# Tuning a nanobody against a muconolactone isomerase domain

The target is a muconolactone isomerase domain-containing protein from Bacteroidota, and the sequence here may be just one domain of it.

Target sequence: MKRIIVDIVSNLDAIPNLQDLLPLEFAASLALKEKGVLENLFTKEDRMGAVLIFQDLELEQAKDAVSKLPLFDYFEKVEYFEVSKHF

The binder is a 126-residue nanobody.

Starting sequence: QVQLQESGGGLVQAGGSLRLSCAASGNIDSIFIMGWYRQAPGKERELVASIILDLGSNYADSVKGRFTISRDNAKNTVYLQMNSLKPEDTAVYYCAAKRLSPEVNTLKGEDDVDYWGQGTQVTVSS

Computed backbone of the complex, before any changes:
Amino acid sequence: MKRIIVDIVSNLDAIPNLQDLLPLEFAASLALKEKGVLENLFTKEDRMGAVLIFQDLELEQAKDAVSKLPLFDYFEKVEYFEVSKHF
Amino acid sequence: QVQLQESGGGLVQAGGSLRLSCAASGNIDSIFIMGWYRQAPGKERELVASIILDLGSNYADSVKGRFTISRDNAKNTVYLQMNSLKPEDTAVYYCAAKRLSPEVNTLKGEDDVDYWGQGTQVTVSS
């Protein structure tokens, strides 16, 4: 099954008002999960970003969804990998 | 169902320190915010500190610089390190947890809390 892995690089410690923005970011992510297009959200242990796994959408739709995330302006780098899930 | 178990309370002299722990068990996968409330005799329960996952923390003005909240995801445990304790910190301290939802994802009042611990007494003598 097709997936899109998104590798987000950001320095969480450099984000002003992180405590105010995190609820908005996770609410937006939960909305994507409830639509059935976001399978997983991971935060990196080194606090340098996140990994998203999308399903049931095309690459341009994934880019659009990521561009609308509340923290998008603080993403230093975003990489997209189209992959096949086997299990 | 989530169970929260506090520990670490007790009697301490003013200026001293205590570390409270709260272990979460049960269906904890969607627990988004954990925190500590306290209630002194005759007063309303008030938020002391909260932490979103292990990422962002918030504090009541009365404890800023003295208390530190942290969360160990591997142990599903939240901690409150309480330094420079004052008699005014005397209260029952309650662990609180909130699940991620699409609408309200903050801890502000008691009504925001999904799960409570049973409380642990902290007494600061002068």

The site is a largely helical surface of the target, with the nonpolar L22, P23, F26 and L30 along it, polar Q19 at one end and R47 in a nearby loop. The nanobody meets it with all three binding loops, CDR1, CDR2 and CDR3. Residues are numbered sequentially along each chain, not by an antibody scheme.

Every structure and binding change here is a computational prediction, not an experimental observation. Each variant is built from, and compared with, the best design so far, called the baseline.

## 1. Position 105

Weaker or stronger: the binder with N to R at position 105?

Much weaker, by prediction. The binder's N105, in CDR3, only grazes the target's P23 and A27, and with arginine there the complex cannot be modelled reliably. A long, charged side chain may be hard to accommodate beside two small nonpolar residues. The mutation is dropped.

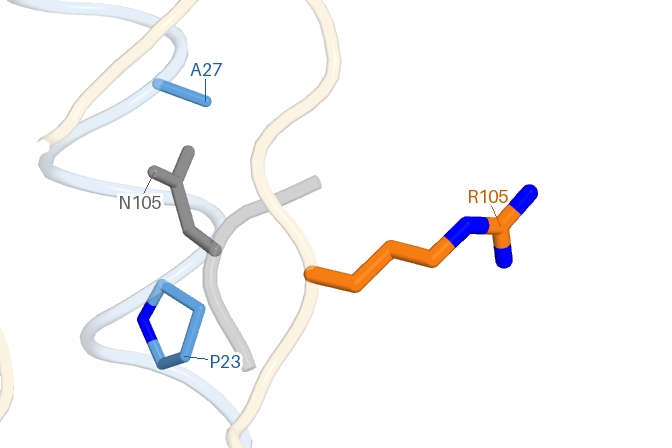
N to R at position 105, laid onto the baseline pose near target P23 and A27, with the old side chain gray, the new one orange and target residues blue. Here and below, any dashes link polar atoms that lie close in one sampled model; the text counts only contacts that most of the models share.

## 2. Position 58

So if I introduce N to L at position 58, does predicted binding go down?

Yes, it drops sharply. The binder's N58, at the edge of CDR2, rests against the target's Q19, while the leucine variant finds no dependable placement. Leucine is similar in size but has no amide, so this spot may prefer a polar partner for glutamine. N58 stays.

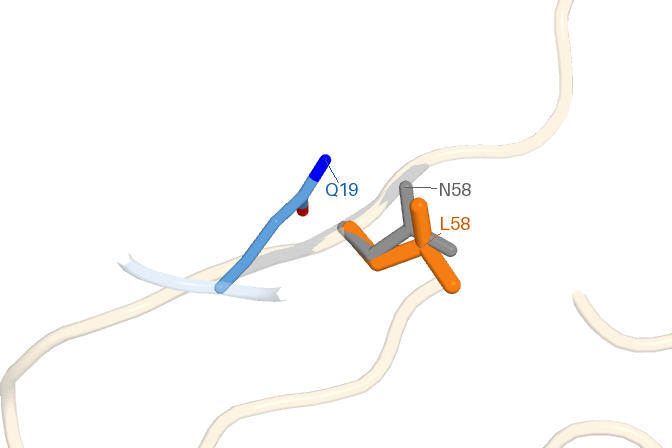
N to L at position 58, overlaid on the baseline pose beside target Q19.

## 3. Positions 55, 56 and 102

Is the variant with L to Y at position 55, G to H at position 56 and P to W at position 102 an upgrade or a downgrade for binding?

A predicted downgrade. In the baseline's CDR2, L55 lies against the target's L22 and makes a backbone hydrogen bond to R47, while G56 just brushes L22. In CDR3, P102 meets the target's L30. The variant's position on the target is uncertain. Three bulky aromatic side chains could crowd the interface, but none can be blamed individually, and none is kept.

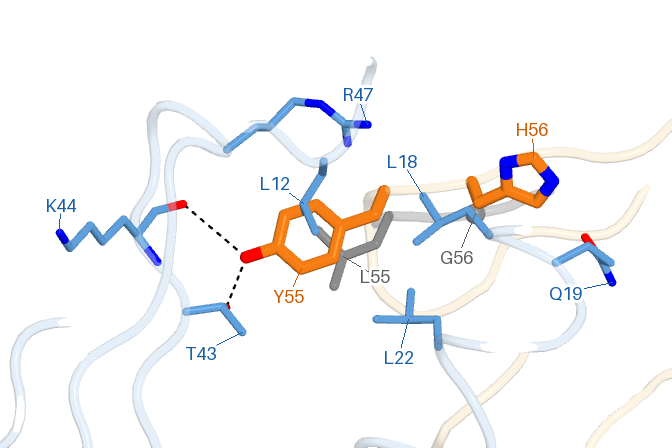
L to Y at position 55 and G to H at position 56, with target residues including L18, Q19, L22 and R47.

## 4. Positions 32 and 102

Following F to I at position 32 and P to V at position 102, how does the binder compare with the baseline?

It is predicted to bind far worse. The binder's F32, in CDR1, sits against the target's P23 and F26, and P102 against L30. No trustworthy arrangement emerges for the variant. Isoleucine lacks the flat ring that suits proline and phenylalanine neighbours, which may matter, but its effect cannot be separated from the valine's. The baseline stands.

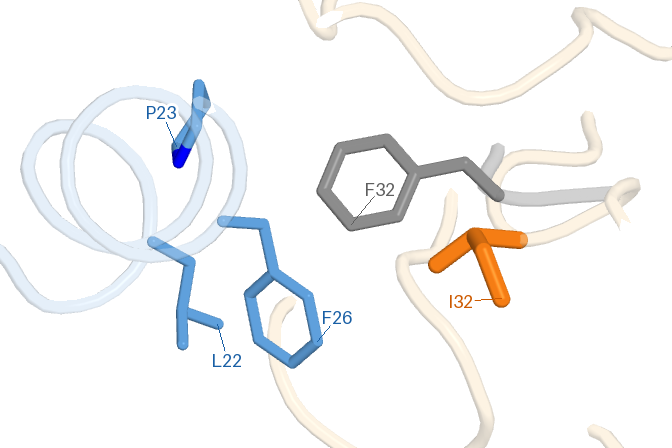
F to I at position 32, placed on the baseline pose with target L22, P23 and F26.

## 5. Position 56

With G to A at position 56, is the binder weaker or stronger?

Stronger, the model predicts. The binder's G56 has no side chain and hardly reaches the target's L22, whereas alanine settles against L18 and Q19. Its methyl group probably fills a small gap beside the leucine and the carbon stretch of the glutamine. Alanine also restricts the backbone more than glycine, which may steady CDR2. This variant becomes the baseline.

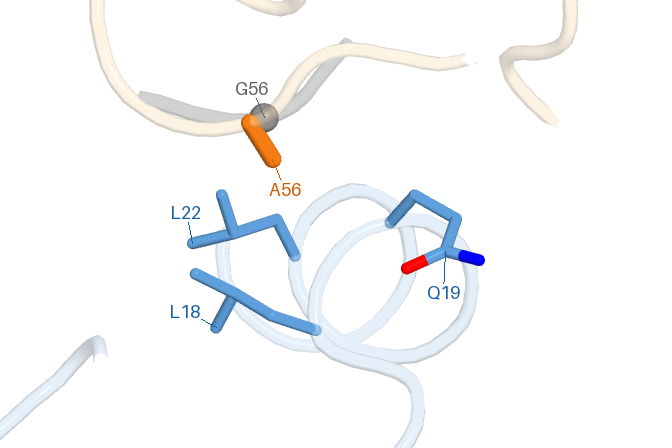
G to A at position 56, with target L18, Q19 and L22.

## 6. Positions 101 and 109

If I introduce S to T at position 101 and G to N at position 109, does binding go down?

No, it is predicted to go up. The binder's S101 skims the target's L30, and threonine, with its extra methyl group, lightly touches A27 as well. Position 109, also in CDR3, makes no lasting target contact with either residue. Such small contact changes do not clearly explain the gain, and neither mutation is tested alone. Both are carried forward.

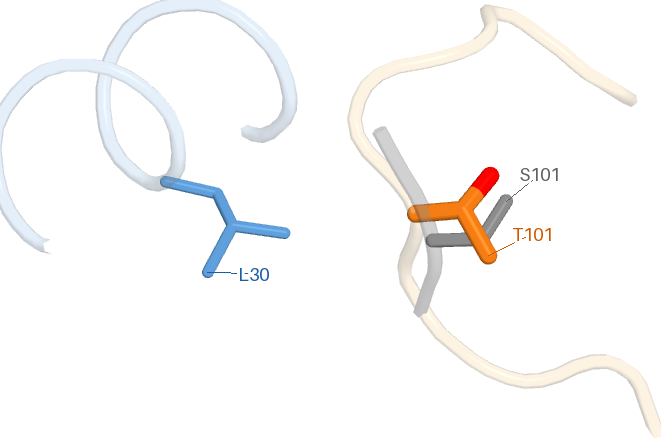
S to T at position 101, beside target L30.

## 7. Positions 53, 56 and 100

For binding to the target, is the variant with L to H at position 53, A to D at position 56 and L to I at position 100 an upgrade or a downgrade?

A large downgrade in the prediction. The binder's H53 still meets the target's F26, and D56 still meets L18 and Q19, but both put polar groups against nonpolar surface. In CDR3, L100 spans the target's F26 and L30, whereas isoleucine shifts to P23, F26 and A27. The binder's P102 loses its hold on L30 too. Poorer chemical matching and the loss of L30 packing are both plausible causes. All three mutations are discarded.

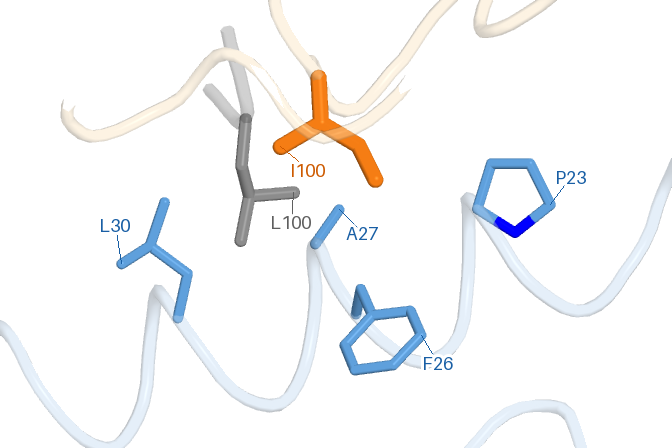
L to I at position 100, with target P23, F26, A27 and L30.

## 8. Positions 55, 56 and 100

After L to F at position 55, A to I at position 56 and L to I at position 100, how does binding compare with the baseline?

It is computed to be much worse. In the baseline, these binder positions engage the target's L22 and R47, L18 and Q19, and F26 and L30, respectively. The variant cannot be placed with any certainty. All three replacements are hydrophobic, which suggests that shape matters here as well as greasiness, though no single cause is isolated. The baseline is unchanged.

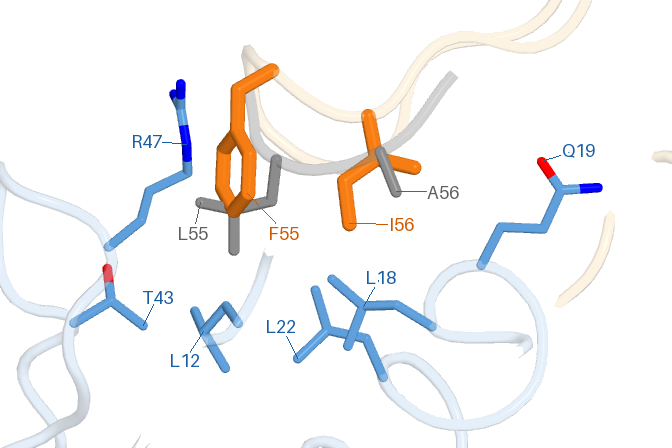
L to F at position 55 and A to I at position 56, with target residues including L12, L18, L22 and R47.

## 9. Position 55

Weaker or stronger: the binder with L to R at position 55?

Far weaker, as modelled. The binder's L55 pairs a nonpolar contact to the target's L22 with a backbone hydrogen bond to R47, and the arginine variant has no reliable bound structure. A positive charge probably suits neither the leucine nor the like-charged R47. L55 remains.

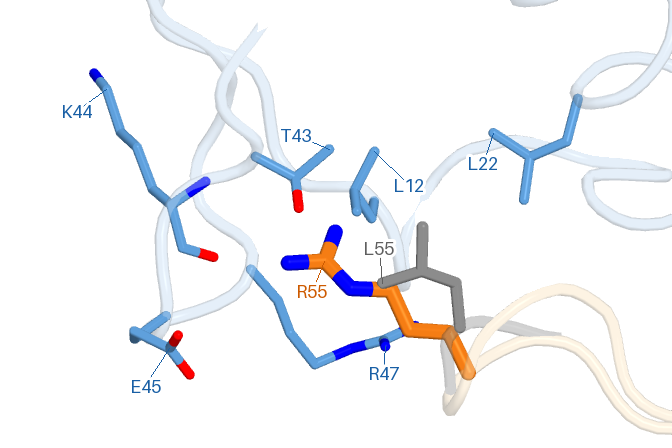
L to R at position 55, superimposed on the baseline pose with target residues including L12, L22, E45 and R47.

## 10. Positions 55, 56 and 99

So if I introduce L to F at position 55, A to I at position 56 and R to K at position 99, does predicted binding go down?

Yes, it falls steeply. The binder's F55 contacts the target's L12, L22 and R47, but the backbone hydrogen bond to R47 is gone. I56 adds L22 to its contacts with L18 and Q19, while position 99, in CDR3, stays clear of the target either way. Meanwhile, the binder's I52 loses Q19 and L22. The two larger side chains may push CDR2 out of place, gaining contacts at a neighbour's expense. None of the three is kept.

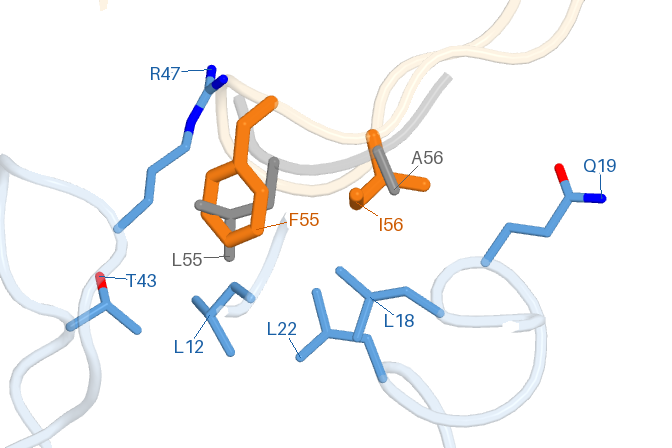
L to F at position 55 and A to I at position 56, among target L12, L18, Q19, L22, T43 and R47.

## 11. Position 102

Is the variant with P to A at position 102 an upgrade or a downgrade for binding?

A predicted upgrade. The binder's P102 presses on the target's L30, whereas alanine only brushes A27, L30 and E34. Elsewhere in CDR3, however, K108 gains a salt bridge to the target's D20. Removing the proline ring may let the loop adjust and bring those charges together. This variant is the new baseline.

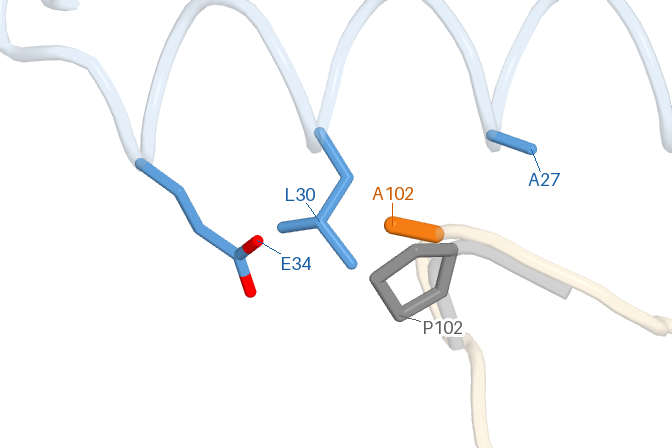
P to A at position 102, with target A27, L30 and E34.

## 12. Position 105

Following N to I at position 105, how does the binder compare with the baseline?

It is expected to bind worse. The binder's N105 lightly touches the target's P23 and A27, and isoleucine keeps only a faint contact with P23. With both arginine and isoleucine faring worse, asparagine may help shape CDR3 in a way its sparse target contacts do not show. N105 stays.

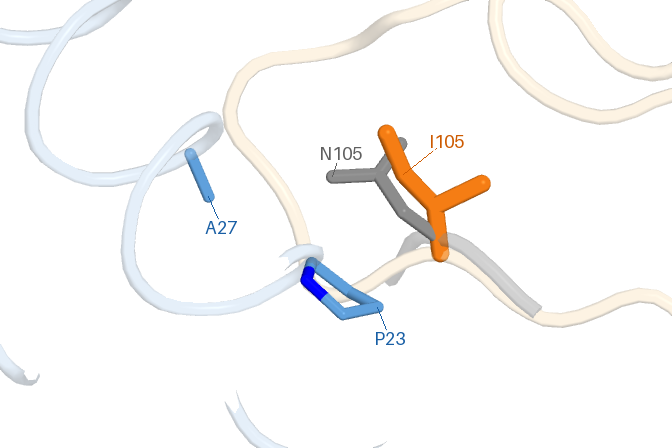
N to I at position 105, near target P23 and A27.

## 13. Position 52

Does I to V at position 52 make the binder weaker or stronger?

Neither, according to the prediction. The binder's I52, in CDR2, lies against the target's Q19, L22 and P23. Valine, one carbon shorter, gives up Q19 but keeps the other two, suggesting that the nonpolar contacts are the important ones. With no gain, the baseline keeps isoleucine.

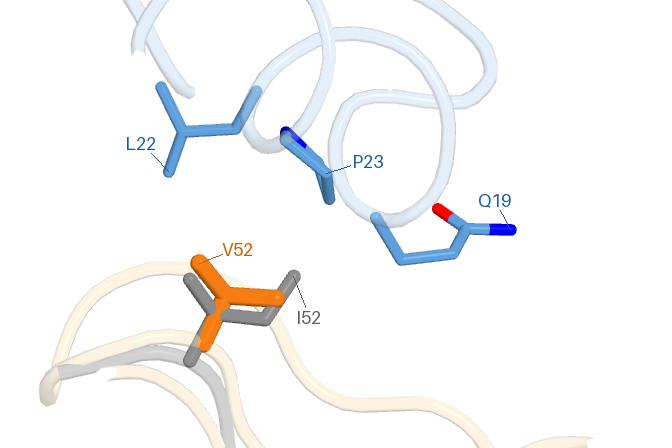
I to V at position 52, with target Q19, L22 and P23.

## 14. Position 54

If I introduce D to Y at position 54, does binding go down?

Yes, it is predicted to drop. The binder's D54, in CDR2, makes a backbone hydrogen bond to the target's R47 in the starting design, but by this baseline only grazes it. Tyrosine instead forms a hydrogen bond to T43, on a target strand. That new bond evidently does not offset the cost, perhaps of fitting a large ring or losing a negative charge near R47. The mutation is dropped.

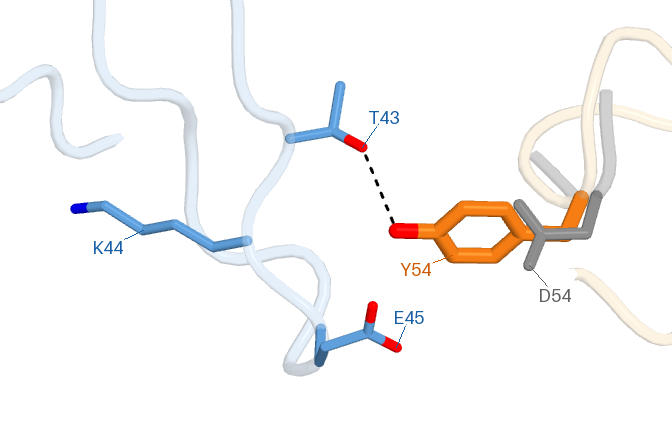
D to Y at position 54, with target T43, K44 and E45.

## 15. Position 50

For binding to the target, is the variant with S to T at position 50 an upgrade or a downgrade?

Neither; the model predicts a sideways move. This binder position, at the start of CDR2, makes no persistent target contact with either residue. Threonine keeps the hydroxyl and adds a methyl group that seems to have nothing on the target to meet. S50 remains.

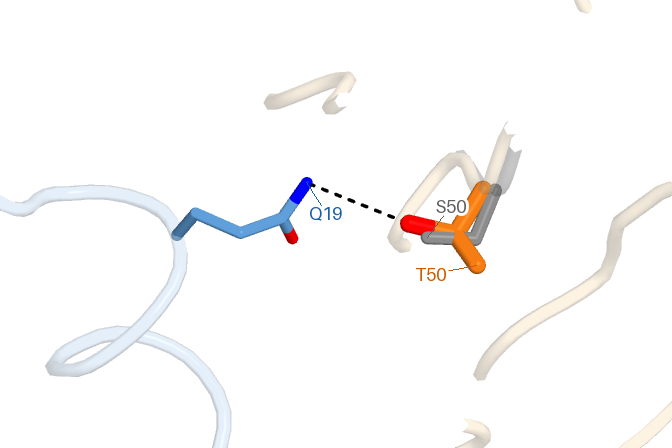
S to T at position 50, shown with target Q19.

## 16. Positions 54, 56 and 102

Following D to N at position 54, A to V at position 56 and A to T at position 102, how does the binder compare with the baseline?

It is predicted to bind better. The binder's N54 brushes the target's R47 just as aspartate does, and V56 keeps L18 and Q19 with a larger nonpolar side chain. T102 turns alanine's glancing contacts into firm packing against L30 and A31. Modest growth at positions 56 and 102 may fill space without displacing neighbours, though the credit cannot be divided among the three mutations. All are kept.

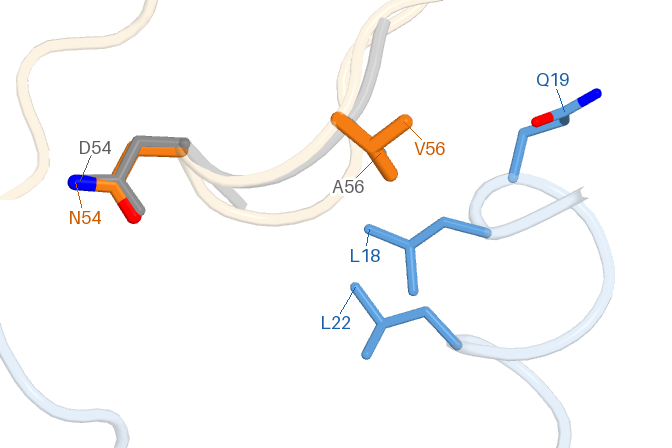
A to V at position 56 and D to N at position 54, with target L18, Q19 and L22.

## The best design

The variant from trial 16 is the best overall. Relative to the start, it carries D to N at position 54, G to V at position 56, S to T at position 101, P to T at position 102 and G to N at position 109. It is predicted to bind far better than the starting design, and its interface is modelled with confidence.

Final sequence: QVQLQESGGGLVQAGGSLRLSCAASGNIDSIFIMGWYRQAPGKERELVASIILNLVSNYADSVKGRFTISRDNAKNTVYLQMNSLKPEDTAVYYCAAKRLTTEVNTLKNEDDVDYWGQGTQVTVSS

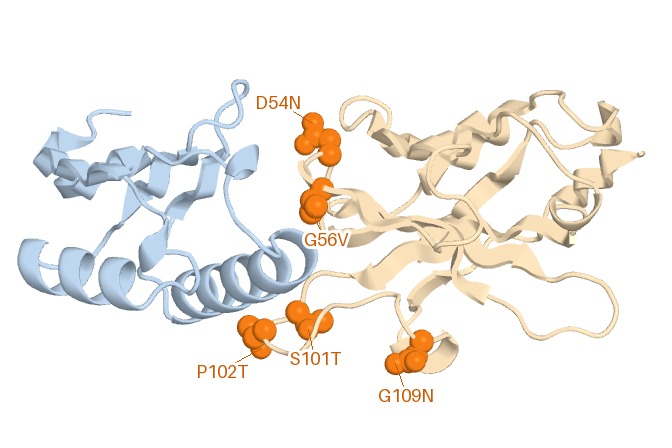
The whole final complex, with the target pale blue, the binder pale orange and side chains that differ from the start as orange spheres.

## What this target wants

The predictions favor close-fitting nonpolar side chains along the target's helical surface. The binder's F32 covers P23 and F26, L53 meets F26, and L100 spans F26 and L30. Position 52 covers L22 and P23 with either isoleucine or valine. Leucine is preferred at position 55, where it contacts L22 while its backbone bonds to R47.

They also favor compact residues at two binder positions: alanine or valine at 56, against the target's L18 and Q19, and alanine or threonine at 102, near L30. On the polar side, the best design keeps N58 and N105, has asparagine at position 54, and pairs K108 with the target's D20.

The predictions disfavor arginine at binder positions 55 and 105, isoleucine at 105, leucine at 58 and tyrosine at 54. Aromatic rings at 55 and isoleucine at 100 also fare poorly, though only ever in combination with other mutations. Added bulk is best avoided wherever it costs the backbone bond to the target's R47 or the packing on L22 and L30.